Substitutions in a nanobody against a HigA antidote protein

The target is a HigA-family addiction module antidote protein from Pseudidiomarina.

Target sequence: MTKQFKPTIKRRIRHPGEIFKQQFIVRYNLKIQDAANKLHINRVQLSRFLNGHDAVTVTLARKLEVATNVSAEYWLNRQARFNLHEAQRQQHEVQAESLFG

Starting nanobody, numbered sequentially along the chain: QVQLQESGGGLVQAGGSLRLSCAAAGRIDSSYTMGWFRQAPGKEREFVGTMNWKDGSTYYADSVKGRFIISRDNAKNTVYLQMNSLKPEDTAVYYCAALRFDPERDILYSYWGQGTQVTVSS

Predicted starting complex, target first:
């Protein structure tokens, strides 16, 4: 069996929960209950975040900063990027007009 | 980019103490978190504790909290793990790690030492 290089796929916009799951929880084999305890949130709340069902709040972002040494601003920025990407992917129309005609 | 070398491992009796050292070659700055991990034979590597290099704050796994203390010597570019009240279940290879998150790539890079054996006899 020869090792095959998987092509680098085009960068996609990930939910901040997916980033936290992949880079911290899975990478270091952390238990979800332990991570929830350290973040001072319940396991259900953490699981929803990890699976992209809940947005990062300011409070959660600040807790993530303490736990990961990655700024709260980073986590909030990734949520905003994800939300904009999802609205565009779903072709969600908005009603607005140019201020200049 | 960062090279790490652990030392200070050995054989110690239960209830005893041991101090591990992790000397870093290369630049360690405020973007790094230094960590200690351990791996017992036949088990997965487990988290022991970390120190945020920016402010020196520490965080420990529940299994070692109150017994292990992470400290540093900035002049020697070295982080320490003071292990007190050692138990046979603390027997493992202990690894030092330097962790740096890259917010542009969304990747947590890790740099590891070679490990040092700690054996706690009953």

All structures and binding effects described here are computed predictions rather than measurements.

What happens when the nanobody's CDR3 takes Phe101Tyr and Leu108Met together? Result: predicted affinity decreases sharply. In the starting design, our first template, Phe101 rests against target Ile19, Phe24, Val70 and Tyr74. Leu108 lies against target Gln23, Phe24 and Tyr28, its backbone hydrogen-bonding to Gln23 and Arg27. The variant cannot be placed reliably, and either substitution could be responsible.

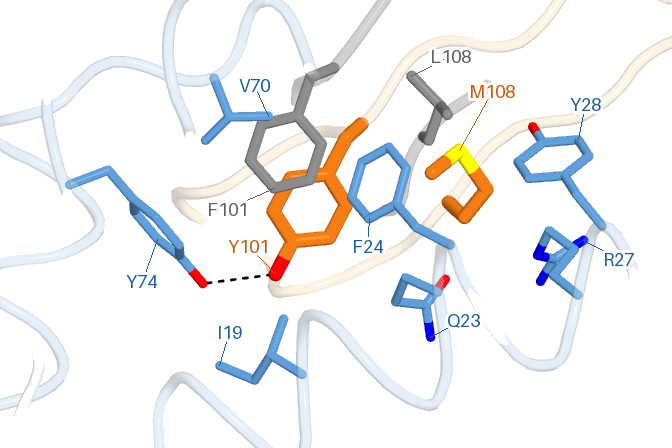
Phe101Tyr and Leu108Met by target Phe24, Tyr28 and Tyr74, with old side chains gray, new ones orange and target residues blue. Throughout, dashed lines are the polar contacts of just the one model drawn; some don't hold up in repeat predictions, and the text doesn't count them.

How does Asp106Glu, also in CDR3, fare? Result: it ranks far worse. Asp106 forms salt bridges with target Arg14 and Arg78, hydrogen-bonds to Tyr74 and touches Ile19. Glutamate keeps the charge but yields no dependable pose, suggesting that its extra methylene misplaces the carboxylate.

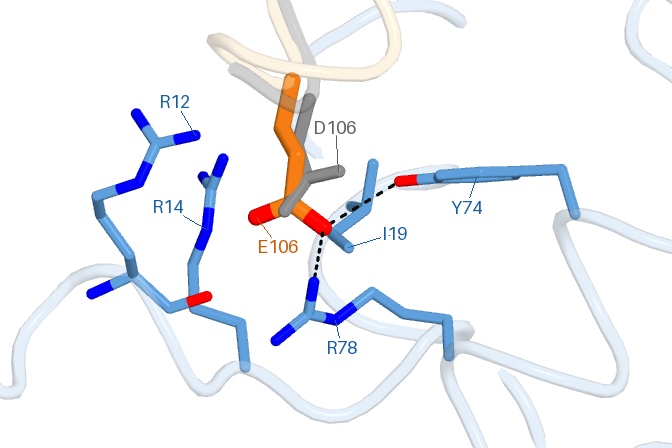
Asp106Glu by target Arg14, Tyr74 and Arg78.

What about Leu99Met with Ser110Asp in CDR3? Result: the pair ranks better and becomes the template. Met99 leans on target Tyr28 as leucine did. Ser110 only grazed the target, whereas Asp110 forms a salt bridge with its Arg27 and a hydrogen bond to Tyr28. These bonds plausibly offset Asp106 losing its bridge to target Arg14, though neither substitution is tested alone.

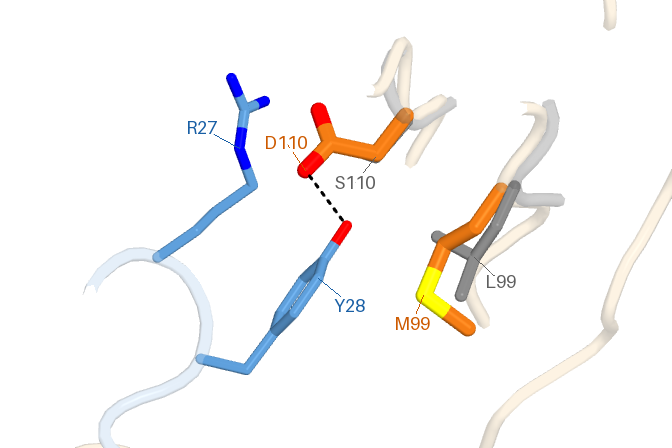
Leu99Met and Ser110Asp by target Arg27 and Tyr28.

Does Tyr59Phe in CDR2 make a difference? Result: the ranking is about the same, and the template stays. Tyr59 only brushes target Val66. Without the hydroxyl, the ring settles against target Lys38, to no evident benefit.

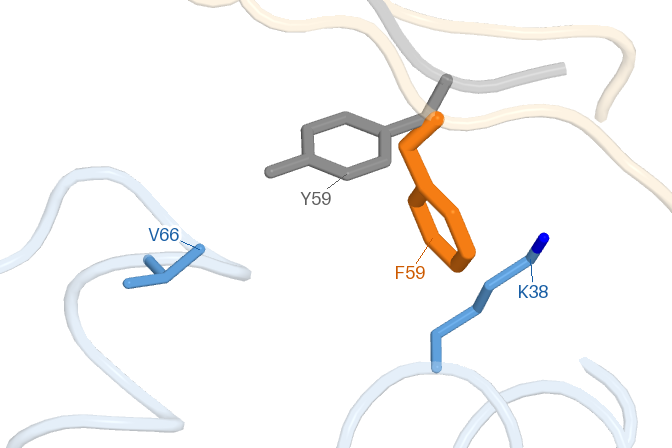
Tyr59Phe by target Lys38 and Val66.

What follows from pairing Met99Leu with Leu108Gln? Result: this is expected to hurt. The template's Met99 and Leu108 both meet target Tyr28, with Leu108 also against Phe24, but the variant's position is uncertain. A polar amide may suit these aromatic neighbors poorly, although the reversal at 99 could contribute.

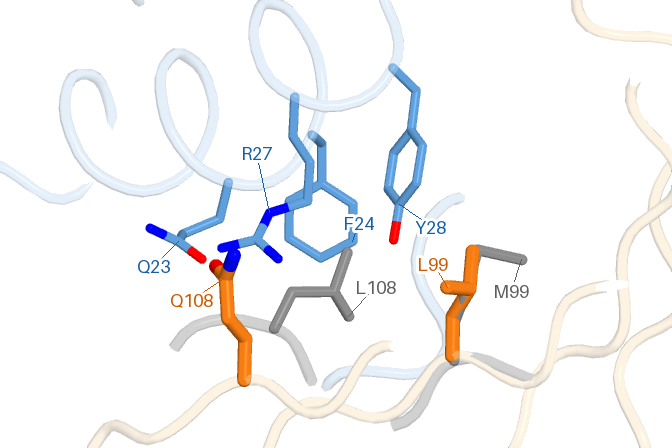
Met99Leu and Leu108Gln, laid onto the template's pose, by target Phe24 and Tyr28.

How does the interface take Asp110Glu? Result: predicted affinity decreases steeply. Asp110 bonds to both target Arg27 and Tyr28, while the glutamate variant finds no trustworthy placement. The longer side chain probably cannot fit the same arrangement.

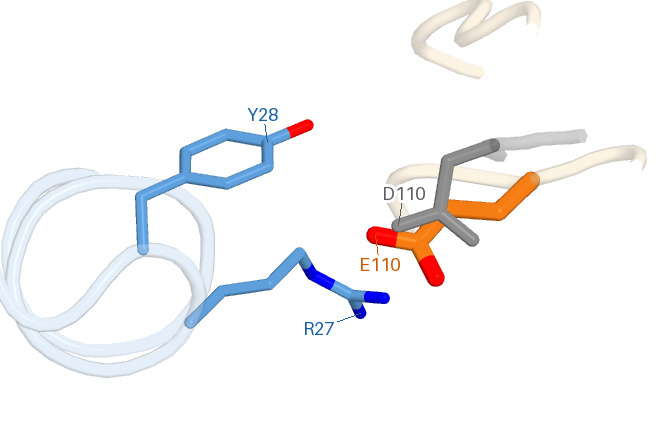
Asp110Glu by target Arg27 and Tyr28.

What does Tyr59Lys do in CDR2? Result: predicted affinity is essentially unchanged, so the template remains. Where tyrosine skimmed target Val66, lysine rests on it and hydrogen-bonds to its backbone. Nanobody Asp106 also regains its bridge to target Arg14, yet these extra contacts bring no clear advantage.

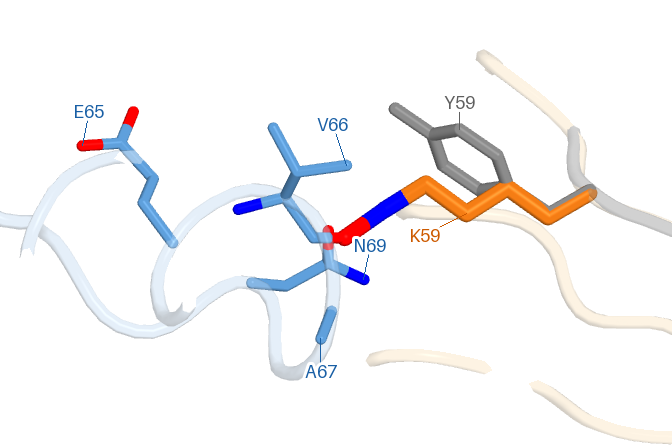
Tyr59Lys by target Val66, with the old binder laid onto the new pose.

And Phe101Leu with Ile107Thr in CDR3? Result: the pair ranks far worse, with no credible pose. Ile107 had only glancing contact with target Gln23 and Arg27, whereas Phe101 covered Ile19, Gln23, Phe24, Val70 and Tyr74. Losing the ring is the likelier cause, but this trial cannot separate the two.

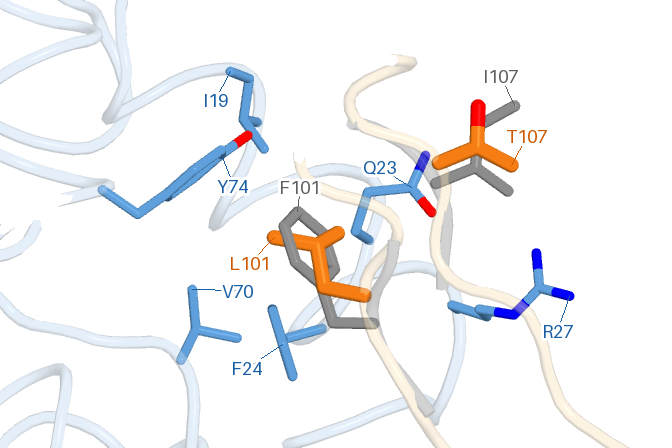
Phe101Leu and Ile107Thr by target Ile19, Phe24, Arg27 and Tyr74.

Where do Thr33Lys in CDR1 and Glu104Gln in CDR3 lead? Result: predicted affinity decreases. Both positions have only marginal contact before and after, but the nanobody shifts. Its Leu108 leaves target Phe24, Asp110 loses its hydrogen bond to target Tyr28, and Trp112 slips off that ring. These losses may explain the decline, whichever substitution triggers them.

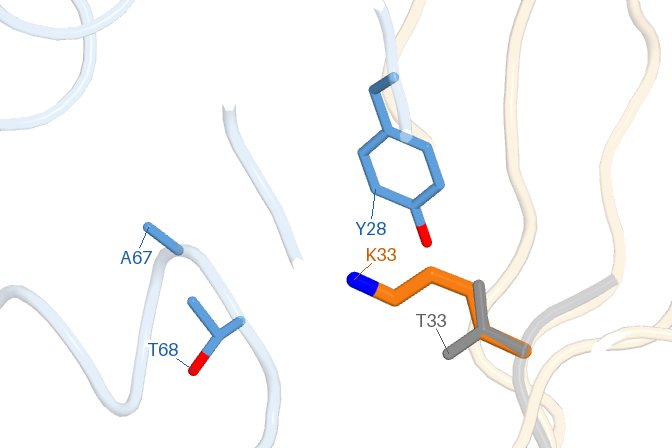
Thr33Lys by target Tyr28, Ala67 and Thr68, with the old binder laid onto the new pose.

What does Asp106Glu do on the present template? Result: it is again expected to hurt badly. Aspartate here bridges to target Arg78 and hydrogen-bonds to Tyr74, with a backbone-mediated bond to Arg14. Glutamate once more leaves the complex unresolved, reinforcing the inference that length matters.

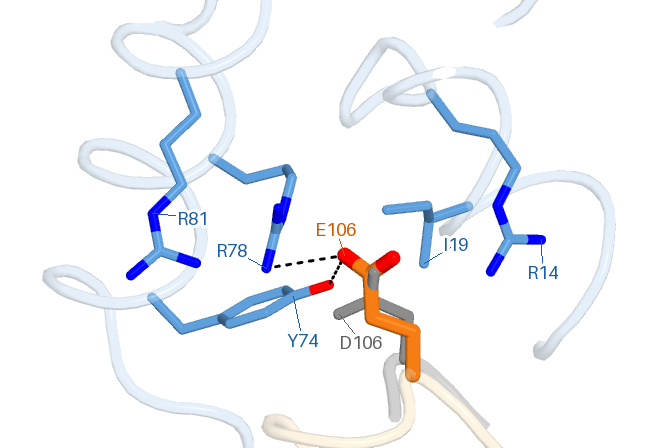
Asp106Glu by target Arg14, Ile19, Tyr74 and Arg78.

What comes of Tyr59Ser in CDR2? Result: it is expected to help, and joins the template. Serine exchanges a faint contact with target Val66 for one with Lys38. Meanwhile, nanobody Lys65 approaches the like-charged target Lys38, and Leu108 loses side-by-side contact with target Gln23. The contacts do not explain the gain.

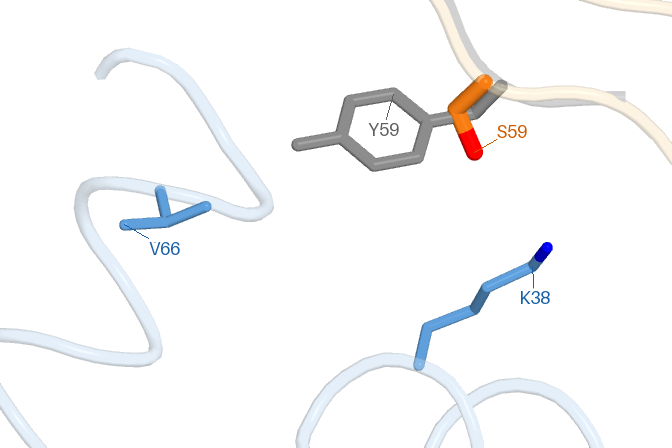
Tyr59Ser by target Lys38 and Val66.

How does Asp106Leu compare in CDR3? Result: it ranks much worse, and no convincing pose emerges. Leucine is branched like aspartate but can supply neither the salt bridge to target Arg78 nor the hydrogen bond to Tyr74. Taken with glutamate, this suggests the site needs both charge and short reach.

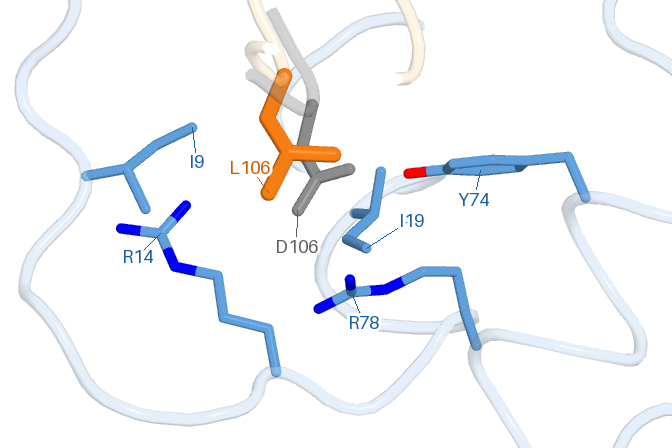
Asp106Leu by target Ile19, Tyr74 and Arg78.

What is the effect of Phe101His alone? Result: predicted affinity decreases greatly. Histidine keeps contact with target Val70 and Tyr74 but loses Ile19, Gln23 and Phe24. The nanobody moves, breaking Pro103's backbone hydrogen bond to target Arg78 and loosening Asp106's packing. A smaller, more polar ring seems a poor match for this largely hydrophobic patch.

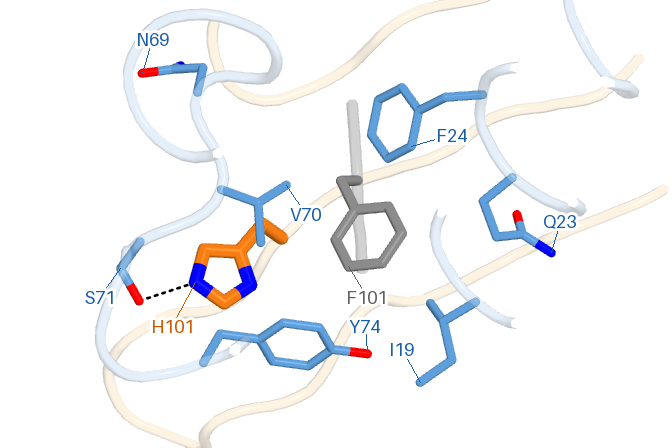
Phe101His by target Ile19, Phe24, Val70 and Tyr74.

What about Asp110Tyr in CDR3? Result: the variant ranks worse. Tyrosine lies against target Arg27 and Tyr28 and still hydrogen-bonds to the latter, but the salt bridge disappears. Nanobody Leu108 and Trp112 also lose contact with Arg27 and Tyr28, respectively. Added bulk apparently cannot replace a well-placed charge.

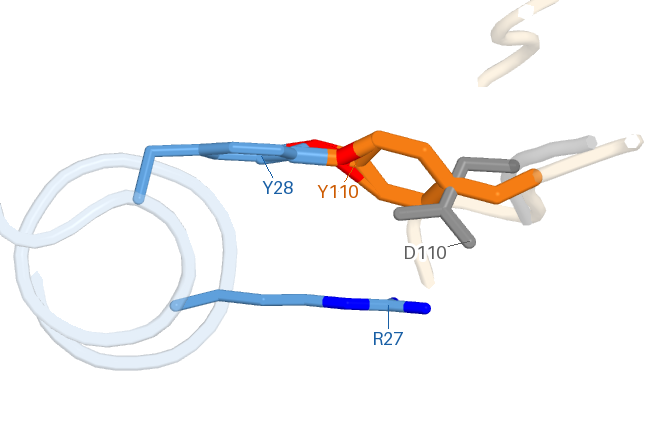
Asp110Tyr by target Arg27 and Tyr28.

Do Asn52Leu in CDR2 and Arg105Ser in CDR3 change anything? Result: the ranking holds about level, and neither is kept. Leu52 still touches target Asn69 but gives up asparagine's hydrogen bond, while nanobody Lys54 forms one there, perhaps compensating. Ser105 drops arginine's fleeting contact with target Arg14.

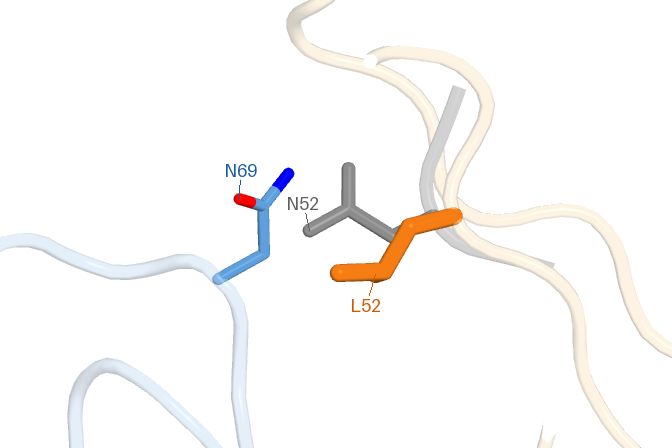
Asn52Leu by target Asn69.

How does CDR3 respond to Pro103Asp? Result: predicted affinity stays much the same, as does the template. Both residues sit against target Tyr74 and make a backbone hydrogen bond to Arg78. That bond needs no particular side chain, which may explain the tolerance.

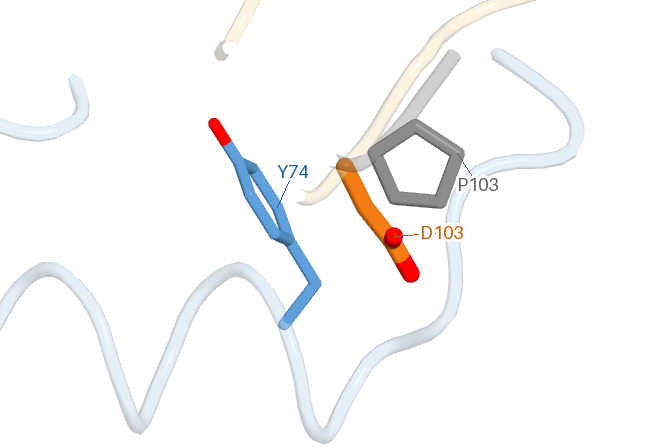
Pro103Asp by target Tyr74.

What does Leu108Met do by itself? Result: it ranks far better and is carried forward. Methionine keeps leucine's backbone hydrogen bonds to target Gln23 and Arg27 and its contacts with Phe24, Arg27 and Tyr28. Nanobody Asp110 now also nestles against target Tyr28, and Arg45 gains a backbone hydrogen bond to target Asn29, although Asn52 loses packing with target Asn69. A flexible, nonpolar chain may fit these aromatics more snugly. This points to Phe101Tyr as the problem in the first trial, though the template was different.

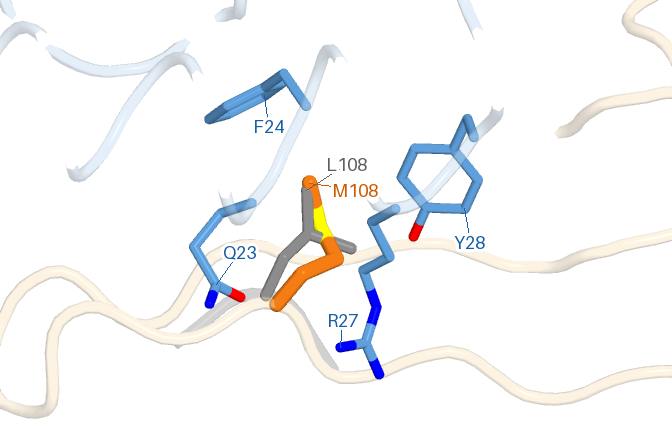
Leu108Met by target Gln23, Phe24, Arg27 and Tyr28.

The best design combines Tyr59Ser, Leu99Met, Leu108Met and Ser110Asp. It ranks far better than the start, and its interface is predicted with confidence.

Final sequence: QVQLQESGGGLVQAGGSLRLSCAAAGRIDSSYTMGWFRQAPGKEREFVGTMNWKDGSTSYADSVKGRFIISRDNAKNTVYLQMNSLKPEDTAVYYCAAMRFDPERDIMYDYWGQGTQVTVSS

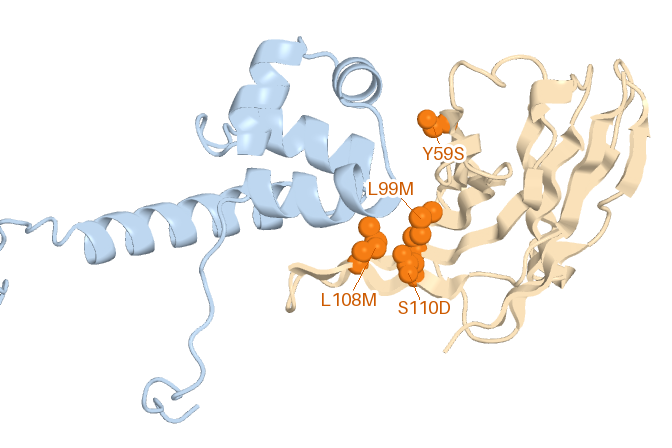
The final complex, with the target pale blue, the nanobody pale orange and side chains that differ from the start as orange spheres.

So what does this target want from a binder? The predictions favor an interface carried by CDR3: phenylalanine at 101 against the target's Ile19, Phe24, Val70 and Tyr74, and methionine at 108 beside its Phe24 and Tyr28. They favor short acidic side chains at 106 and 110, paired with target Arg78 and Arg27. Nanobody Phe37, Met99 and Trp112 add nonpolar cover for target Tyr28. Serine is preferred at 59, for unclear reasons, and 103 accepts proline or aspartate. The predictions argue against replacing Phe101, lengthening either key aspartate or removing its charge, and, less certainly, placing a polar amide at 108.